# Shaping a minibinder against an N-acetyltransferase

The starting design is a helical minibinder of 94 residues that lies across helices, strands and loops of its target, an N-acetyltransferase from Micromonosporaceae.

Target sequence: MRLEQLAAGHLAAVLEFETVNRVYFAASIPDRGAEFFADYPARHEALLRMQEAGTDRFHVLLTETGAVAGRVNLVELDGGEAELGYRIGRDFAGRGLATEAVGRVCELARTAYGLTRLRARTSAANLGSRKVLLRNGFAQVEAPAPGPDLLFRLDL

Starting binder: LTYAEVFEAYANKLIAVLRKLIAAIAKGSFAKVRKFLDKEEKKATTAYEKQAVKSLKNMANAADKRAKKSGDEQKTLKNFVVDGLTRAEELRSQ

This is the structural model for those sequences.
Amino acid sequence: MRLEQLAAGHLAAVLEFETVNRVYFAASIPDRGAEFFADYPARHEALLRMQEAGTDRFHVLLTETGAVAGRVNLVELDGGEAELGYRIGRDFAGRGLATEAVGRVCELARTAYGLTRLRARTSAANLGSRKVLLRNGFAQVEAPAPGPDLLFRLDL
Amino acid sequence: LTYAEVFEAYANKLIAVLRKLIAAIAKGSFAKVRKFLDKEEKKATTAYEKQAVKSLKNMANAADKRAKKSGDEQKTLKNFVVDGLTRAEELRSQ
């Protein structure tokens, strides 16, 4: 598995990943919606513009054949901080790949992107996501707003 | 509200503000976008609304710098709307 920063050449592989996993993801997180899929090329270009502007960093986990197995993103970079989010495809879940990919992005955040802190959020019921974050050294902190979801922080 | 509902509400606020901006920016400028977002910030009453407007203000400031460098403010304004919608979709689906 290779981890790469999002690039123009990933368009078809990312669209396929999101399409194949759409029903699987919608079981636990809000569906992206019909507009996303119908206009994905424009969405892909928007992600690249956000990277070029330095406000976000997007990554794909690739198989040997160039298929996308997962995505790991740093969103809203500001003041040396960012929000980390990820998703792993159904056929790749339960193999430790998310833990490894998140760990590699955390290292990029420290060494290449110059970040000093990451935030992450997940449902209290999402035990898999909680384990991935804890295994990468994230610590649970008090959320700034009420709710059943958990806020995590990693000092880099 | 559950955290999923709060996070979805944050993303939905981003979308709602962007839709209002689409109507306002047909002959707009980033100065008008910033003025509109300042008004939306004063209206915001919850933490998630305030954070959503702050996020859009940061994106608008970055886009304004790019518009000044490129010299094509109208194209950059249209891209800003798509970028905002794309970010809201990414945040909602994390």

The binder's fourth helix supplies much of the interface. Its Asp83, Glu89 and Glu90 pair with target arginines, while its Thr86 rests against a target helix. The binder's tail reaches the target loop around Pro30, and its N-terminus sits by target Pro148 and Asp149. All structures and outcomes here are computed rather than measured, so they may be mistaken.

Each step makes substitutions in the parent sequence, meaning the best binder so far.

## The N-terminus and the helical face

What does asparagine in place of Ala4 do? Predicted affinity is about the same, and the substitution is not kept. In the first helix, alanine hydrogen-bonds through its backbone to target Asp149. Asparagine instead leans on target Pro148 and Asp149, apparently an even trade.

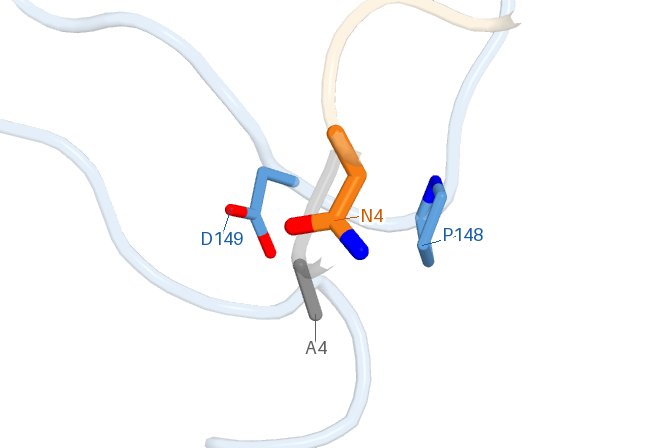
Asparagine (orange) in place of Ala4 (gray), with target Pro148 and Asp149 in blue. The close-ups each come from a single predicted structure, whose polar contacts are dashed; the description keeps to bonds found in a majority of the models.

How does the binder fare with histidine in place of Arg66, arginine in place of Asp83 and histidine in place of Arg92? It is far less likely to bind, by the model, and no reliable bound structure emerges. In the parent sequence, Arg66 grazes target Ala53, Arg92 lies against target Pro30, and Asp83 forms a salt bridge with target Arg49. Facing that arginine with another could cause repulsion, though this step cannot separate the three substitutions.

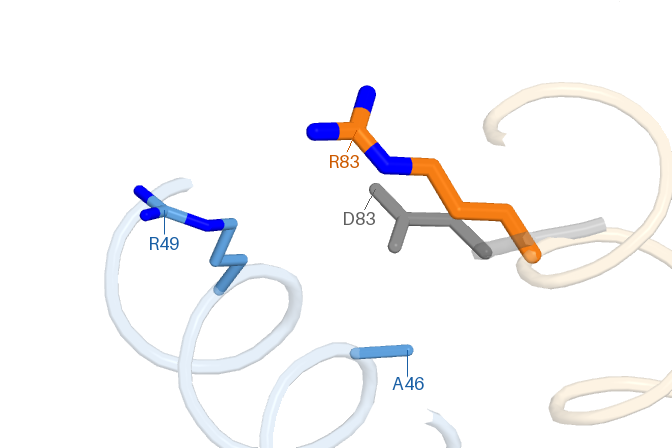
Arginine in place of Asp83, with target Ala46 and Arg49.

What about tyrosine in place of Arg66, on its own? This is expected to hurt. The third-helix arginine only brushes target Ala53, and tyrosine finds no lasting partner, yet the whole binder shifts. Its Arg19 and Gln94 gain hydrogen bonds to the target backbone, while its Thr2 and Tyr3 lose their packing against target Pro148, Arg121 and Asp149. The local contacts do not explain the movement.

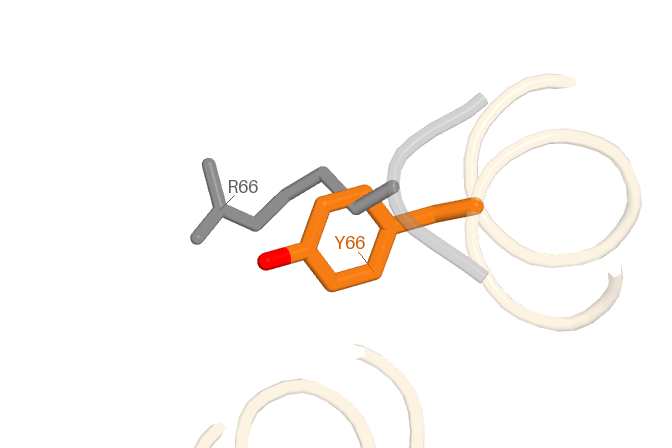
Tyrosine in place of Arg66, with the old binder overlaid on the new pose and no target residue near enough to draw.

Does valine in place of Tyr3 matter? The model sees little difference, so tyrosine stays. The smaller side chain keeps contact with target Asp149 but gives up target Arg121, suggesting that the ring is dispensable in this version of the binder.

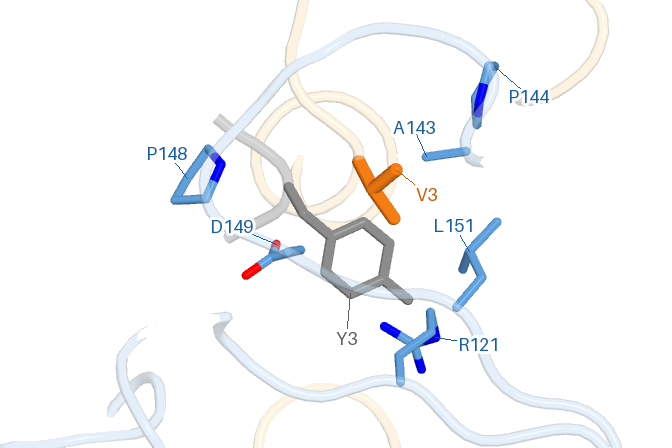
Valine in place of Tyr3, near target Arg121, Pro148 and Asp149.

## The fourth helix and its neighbors

What follows from glutamine in place of Arg66, glycine in place of Asn79 and arginine in place of Glu89? The result is a large predicted loss, with no dependable placement of the binder. Its Asn79 ordinarily touches target Arg49, and its Glu89 lies against target Phe36 while pairing with target Arg43. Reversing that charge may be costly, and glycine may loosen the helix, but neither is tested alone.

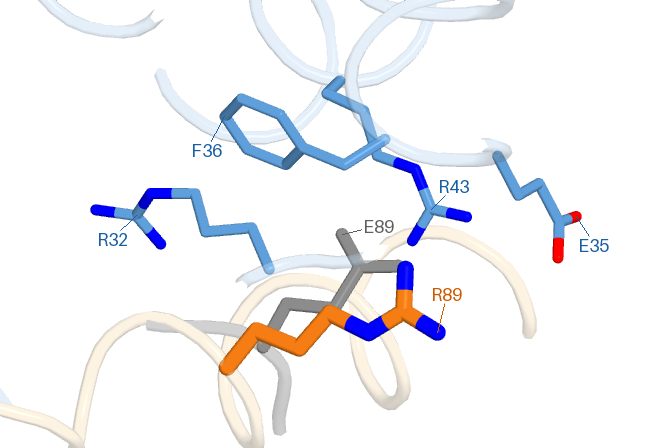
Arginine in place of Glu89, with target Arg32, Glu35, Phe36 and Arg43.

And serine in place of Arg87, glutamine in place of Glu89 and valine in place of Ser93? Together they are predicted to destabilize the complex severely, leaving its arrangement uncertain. The binder loses the charges that pair its Arg87 with target Asp56 and its Glu89 with target Arg43, along with the hydroxyl that bonds to the backbone of target Pro30. Any of these could contribute.

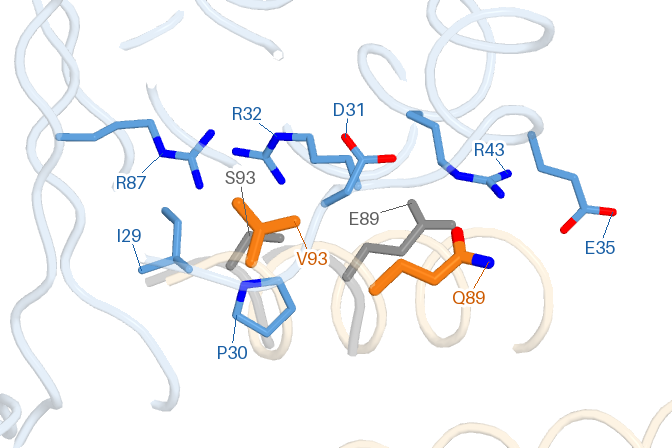
Valine in place of Ser93 and glutamine in place of Glu89, overlaid on the earlier pose near target Pro30, Arg32 and Arg43.

What happens with only lysine in place of Asp83? Predicted affinity is far lower, and the model cannot dock the variant convincingly. Aspartate touches target Ala46 and complements the charge of target Arg49, whereas lysine probably repels that arginine. The same reasoning fits the earlier variant with arginine here.

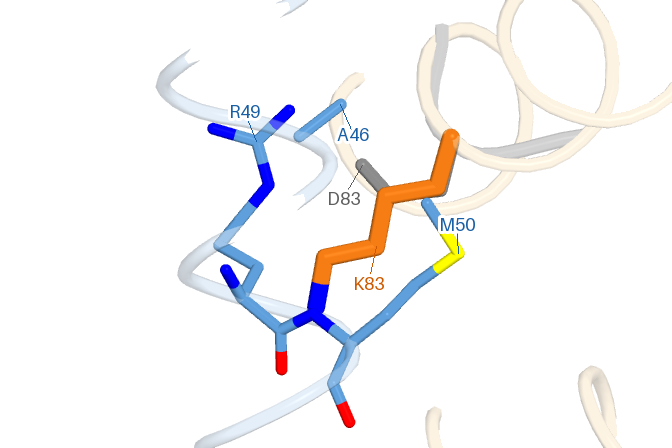
Lysine in place of Asp83, overlaid on the earlier pose beside target Ala46, Arg49 and Met50.

How do arginine in place of Gln51, aspartate in place of Asn79 and glutamine in place of Leu85 work together? They bring a predicted gain, and all three enter the parent sequence. Binder position 51, in the third helix, goes from no regular partner to a salt bridge with target Glu76, despite the positive target Arg119 nearby. Binder Asp79 adds a salt bridge to the existing contact with target Arg49, while binder Gln85 just reaches target Arg43. The new charge pairs plausibly outweigh hydrogen bonds lost to target Thr55 and Asn73, but no single substitution can claim the credit.

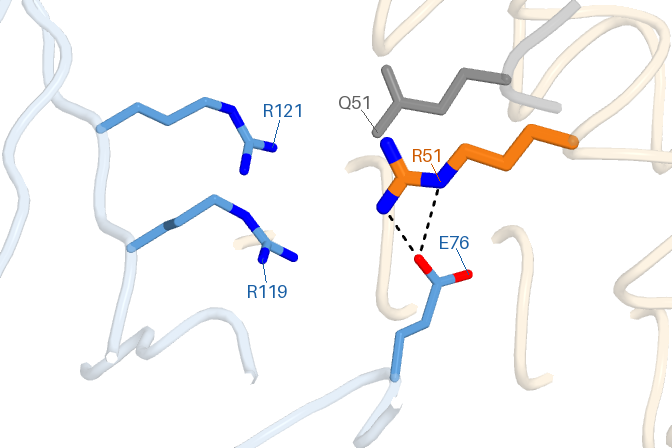
Arginine in place of Gln51, with target Glu76, Arg119 and Arg121.

## Along the target's strands and loops

Does tyrosine in place of Lys54 change anything? Expected binding holds level, and lysine is retained. Its salt bridge from the third helix to target Asp78 gives way to a hydrogen bond and packing with the same residue, which seem to compensate.

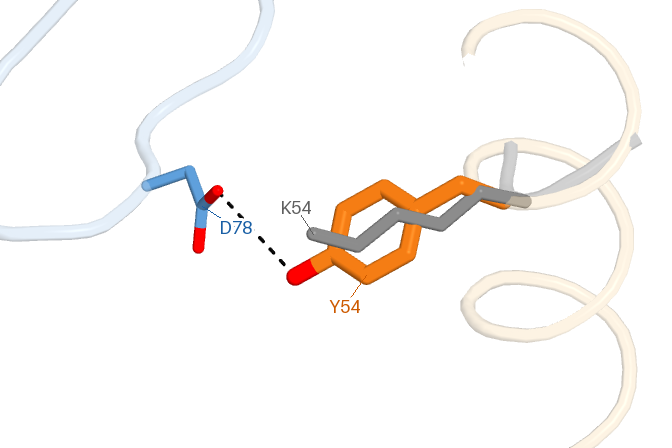
Tyrosine in place of Lys54, beside target Asp78.

What comes of leucine in place of Tyr10 and glycine in place of Gln94? Predicted affinity is far higher, and both are carried forward. Leucine gives up the first-helix tyrosine's hydrogen bond to target Glu76, which binder Tyr3 now takes over. At the tail, glutamine's packing against target Gly85 is replaced by hydrogen bonds from glycine's backbone to target Ser129 and the backbone of target Tyr86. A small, flexible residue may let the tail settle closer, although either substitution could drive the gain.

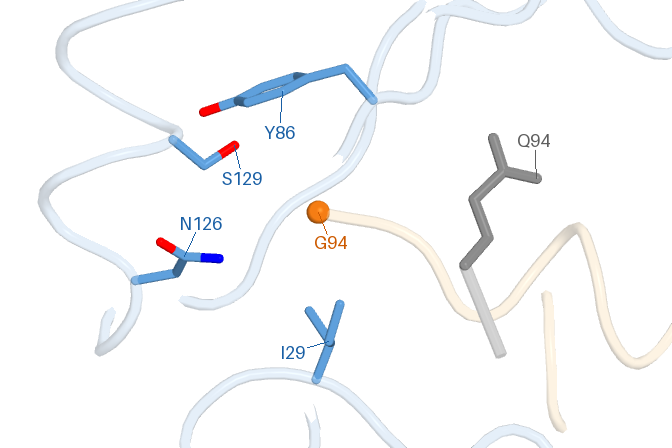
Glycine in place of Gln94, with the old binder overlaid on the new pose near target Ile29, Tyr86, Asn126 and Ser129.

What if the binder has phenylalanine in place of Tyr3, glutamate in place of Leu91 and aspartate in place of Gly94? The set is expected to hurt greatly. Phenylalanine lacks the hydroxyl that bonds to target Glu76, and binder position 91 loses its backbone hydrogen bond to target Arg121. Aspartate merely skims target Tyr86 and Ser129, where glycine makes hydrogen bonds. These losses may add up.

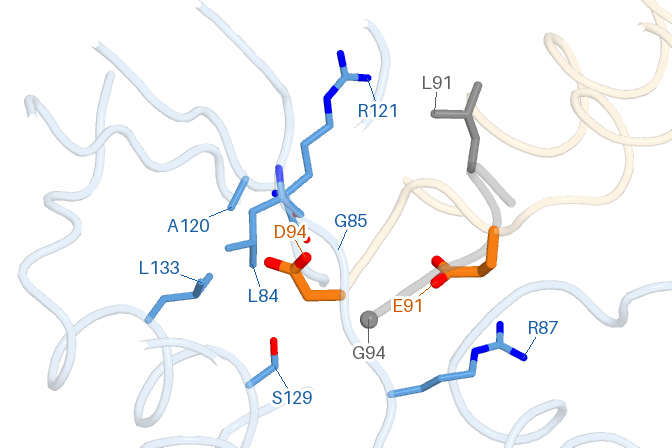
Aspartate in place of Gly94 and glutamate in place of Leu91, near target Gly85, Arg87, Arg121 and Ser129.

## An outlying loop and the third helix

What is the effect of lysine in place of Ile25? It is predicted to stabilize the complex and joins the parent sequence. Neither residue in this binder loop keeps contact with the target. Elsewhere, binder Arg87 gains packing against target Met50 and binder Gln85 loses a hydrogen bond to target Glu35, but the contacts offer no clear explanation.

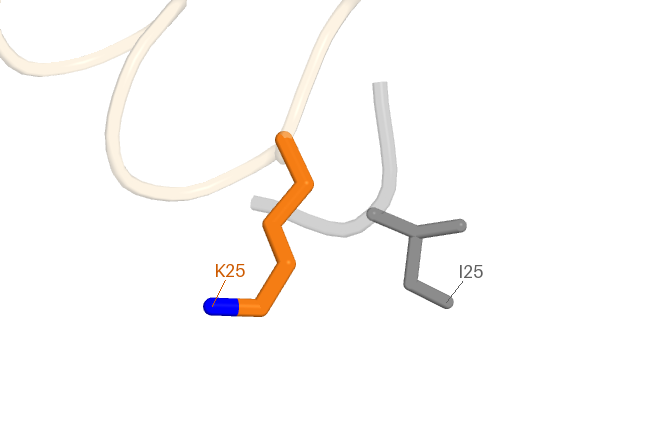
Lysine in place of Ile25, with the old binder overlaid on the new pose and no target residue within drawing range.

How does histidine in place of Lys54 compare? It comes out roughly even in the model and is not adopted. A hydrogen bond to target Asp78 replaces the salt bridge, and binder Asn58 loses its own bond to that residue. As with tyrosine, a polar partner appears sufficient.

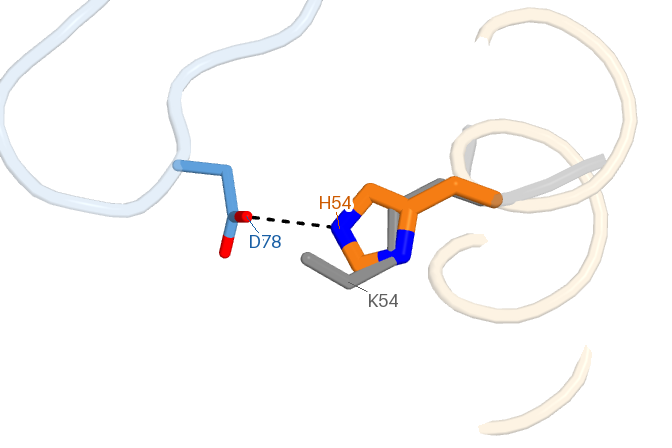
Histidine in place of Lys54, beside target Asp78.

## The tail and the aromatic contacts

What does tryptophan in place of Ser93 bring? There is no clear predicted gain or loss, so serine remains. The large ring turns glancing contacts into packing against target Gly85, Tyr86 and Arg87, and reaches target Asn73. Meanwhile binder Gly94 trades its backbone bond with target Tyr86 for one to target Asn126, perhaps offsetting the added packing.

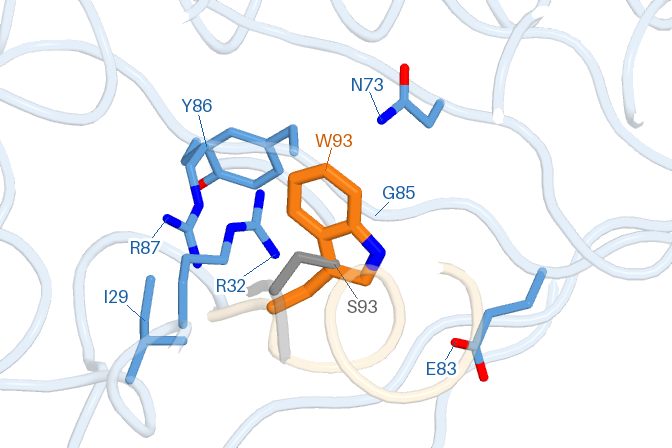
Tryptophan in place of Ser93, with target Asn73, Gly85, Tyr86 and Arg87.

Does phenylalanine in place of Tyr48 make a difference? Predicted affinity hardly moves, and the parent sequence stands. The third-helix tyrosine lies against target Pro144 and hydrogen-bonds to target Asp149. Without the hydroxyl, the ring meets target Leu151 instead, a hydrophobic contact that may serve about as well.

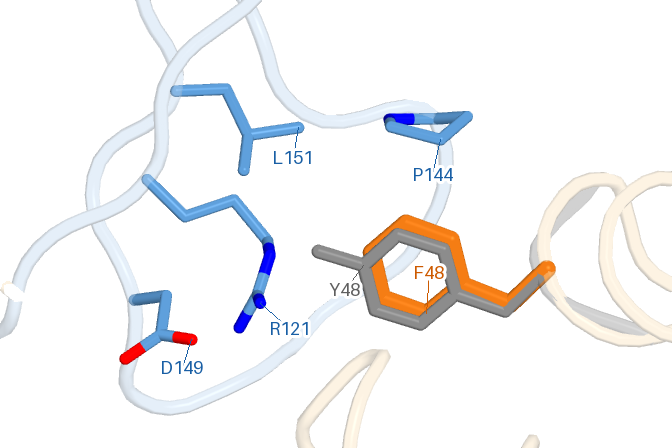
Phenylalanine in place of Tyr48, with target Pro144, Asp149 and Leu151.

What about tryptophan in place of both Tyr3 and Glu89, with isoleucine in place of Gly94? This variant is less likely to bind, by the model, and is set aside. Both tryptophans touch the target, but the hydrogen bond to target Glu76 and the salt bridge to target Arg43 disappear. Isoleucine preserves the backbone bond with target Tyr86 while losing the one to target Ser129. Extra bulk seems not to repay the lost polar contacts, though the individual effects are unknown.

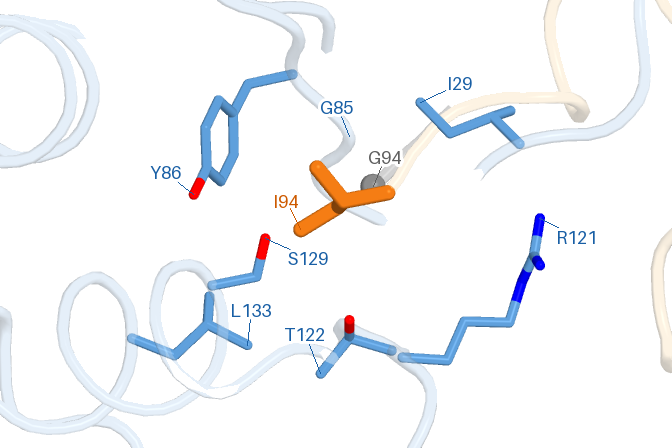
Isoleucine in place of Gly94, near target Gly85, Tyr86 and Ser129.

## The whole interface

The best design overall is far more likely to bind than the starting one, by the model. It carries Leu10, Lys25, Arg51, Asp79, Gln85 and Gly94.

Its sequence: LTYAEVFEALANKLIAVLRKLIAAKAKGSFAKVRKFLDKEEKKATTAYEKRAVKSLKNMANAADKRAKKSGDEQKTLKDFVVDGQTRAEELRSG

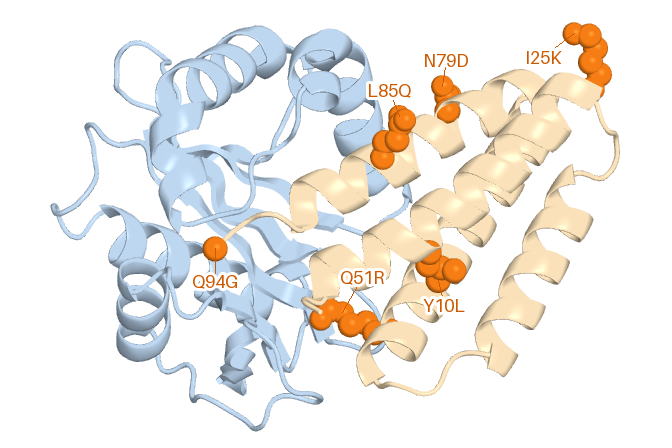
The final complex, with the target pale blue, the binder pale orange and side chains that differ from the start as orange spheres.

The predictions favor a fourth helix that presents acids to the target's arginines: binder Asp79 and Asp83 to target Arg49, binder Glu89 to target Arg43, and binder Glu90 to target Arg32 and Arg71. Of these, only Asp83 is tested alone. Among the acids, binder Thr86, never varied, nestles against target Ala46, Leu47 and Met50.

The target's own acids are best met, in the model, by basic or hydrogen-bonding side chains. Binder Tyr3, Arg51 and Ser55 surround target Glu76, binder Arg87 pairs with target Asp56, and lysine, tyrosine or histidine at binder position 54 suits target Asp78. The favored tail ends in glycine, with its backbone bonded to target Tyr86 and Ser129.

Above all, the predictions argue against a positive charge at binder position 83. They also disfavor tyrosine at 66 and, on the weaker evidence of combined substitutions, removing the acid at 89 or putting aspartate or isoleucine at 94.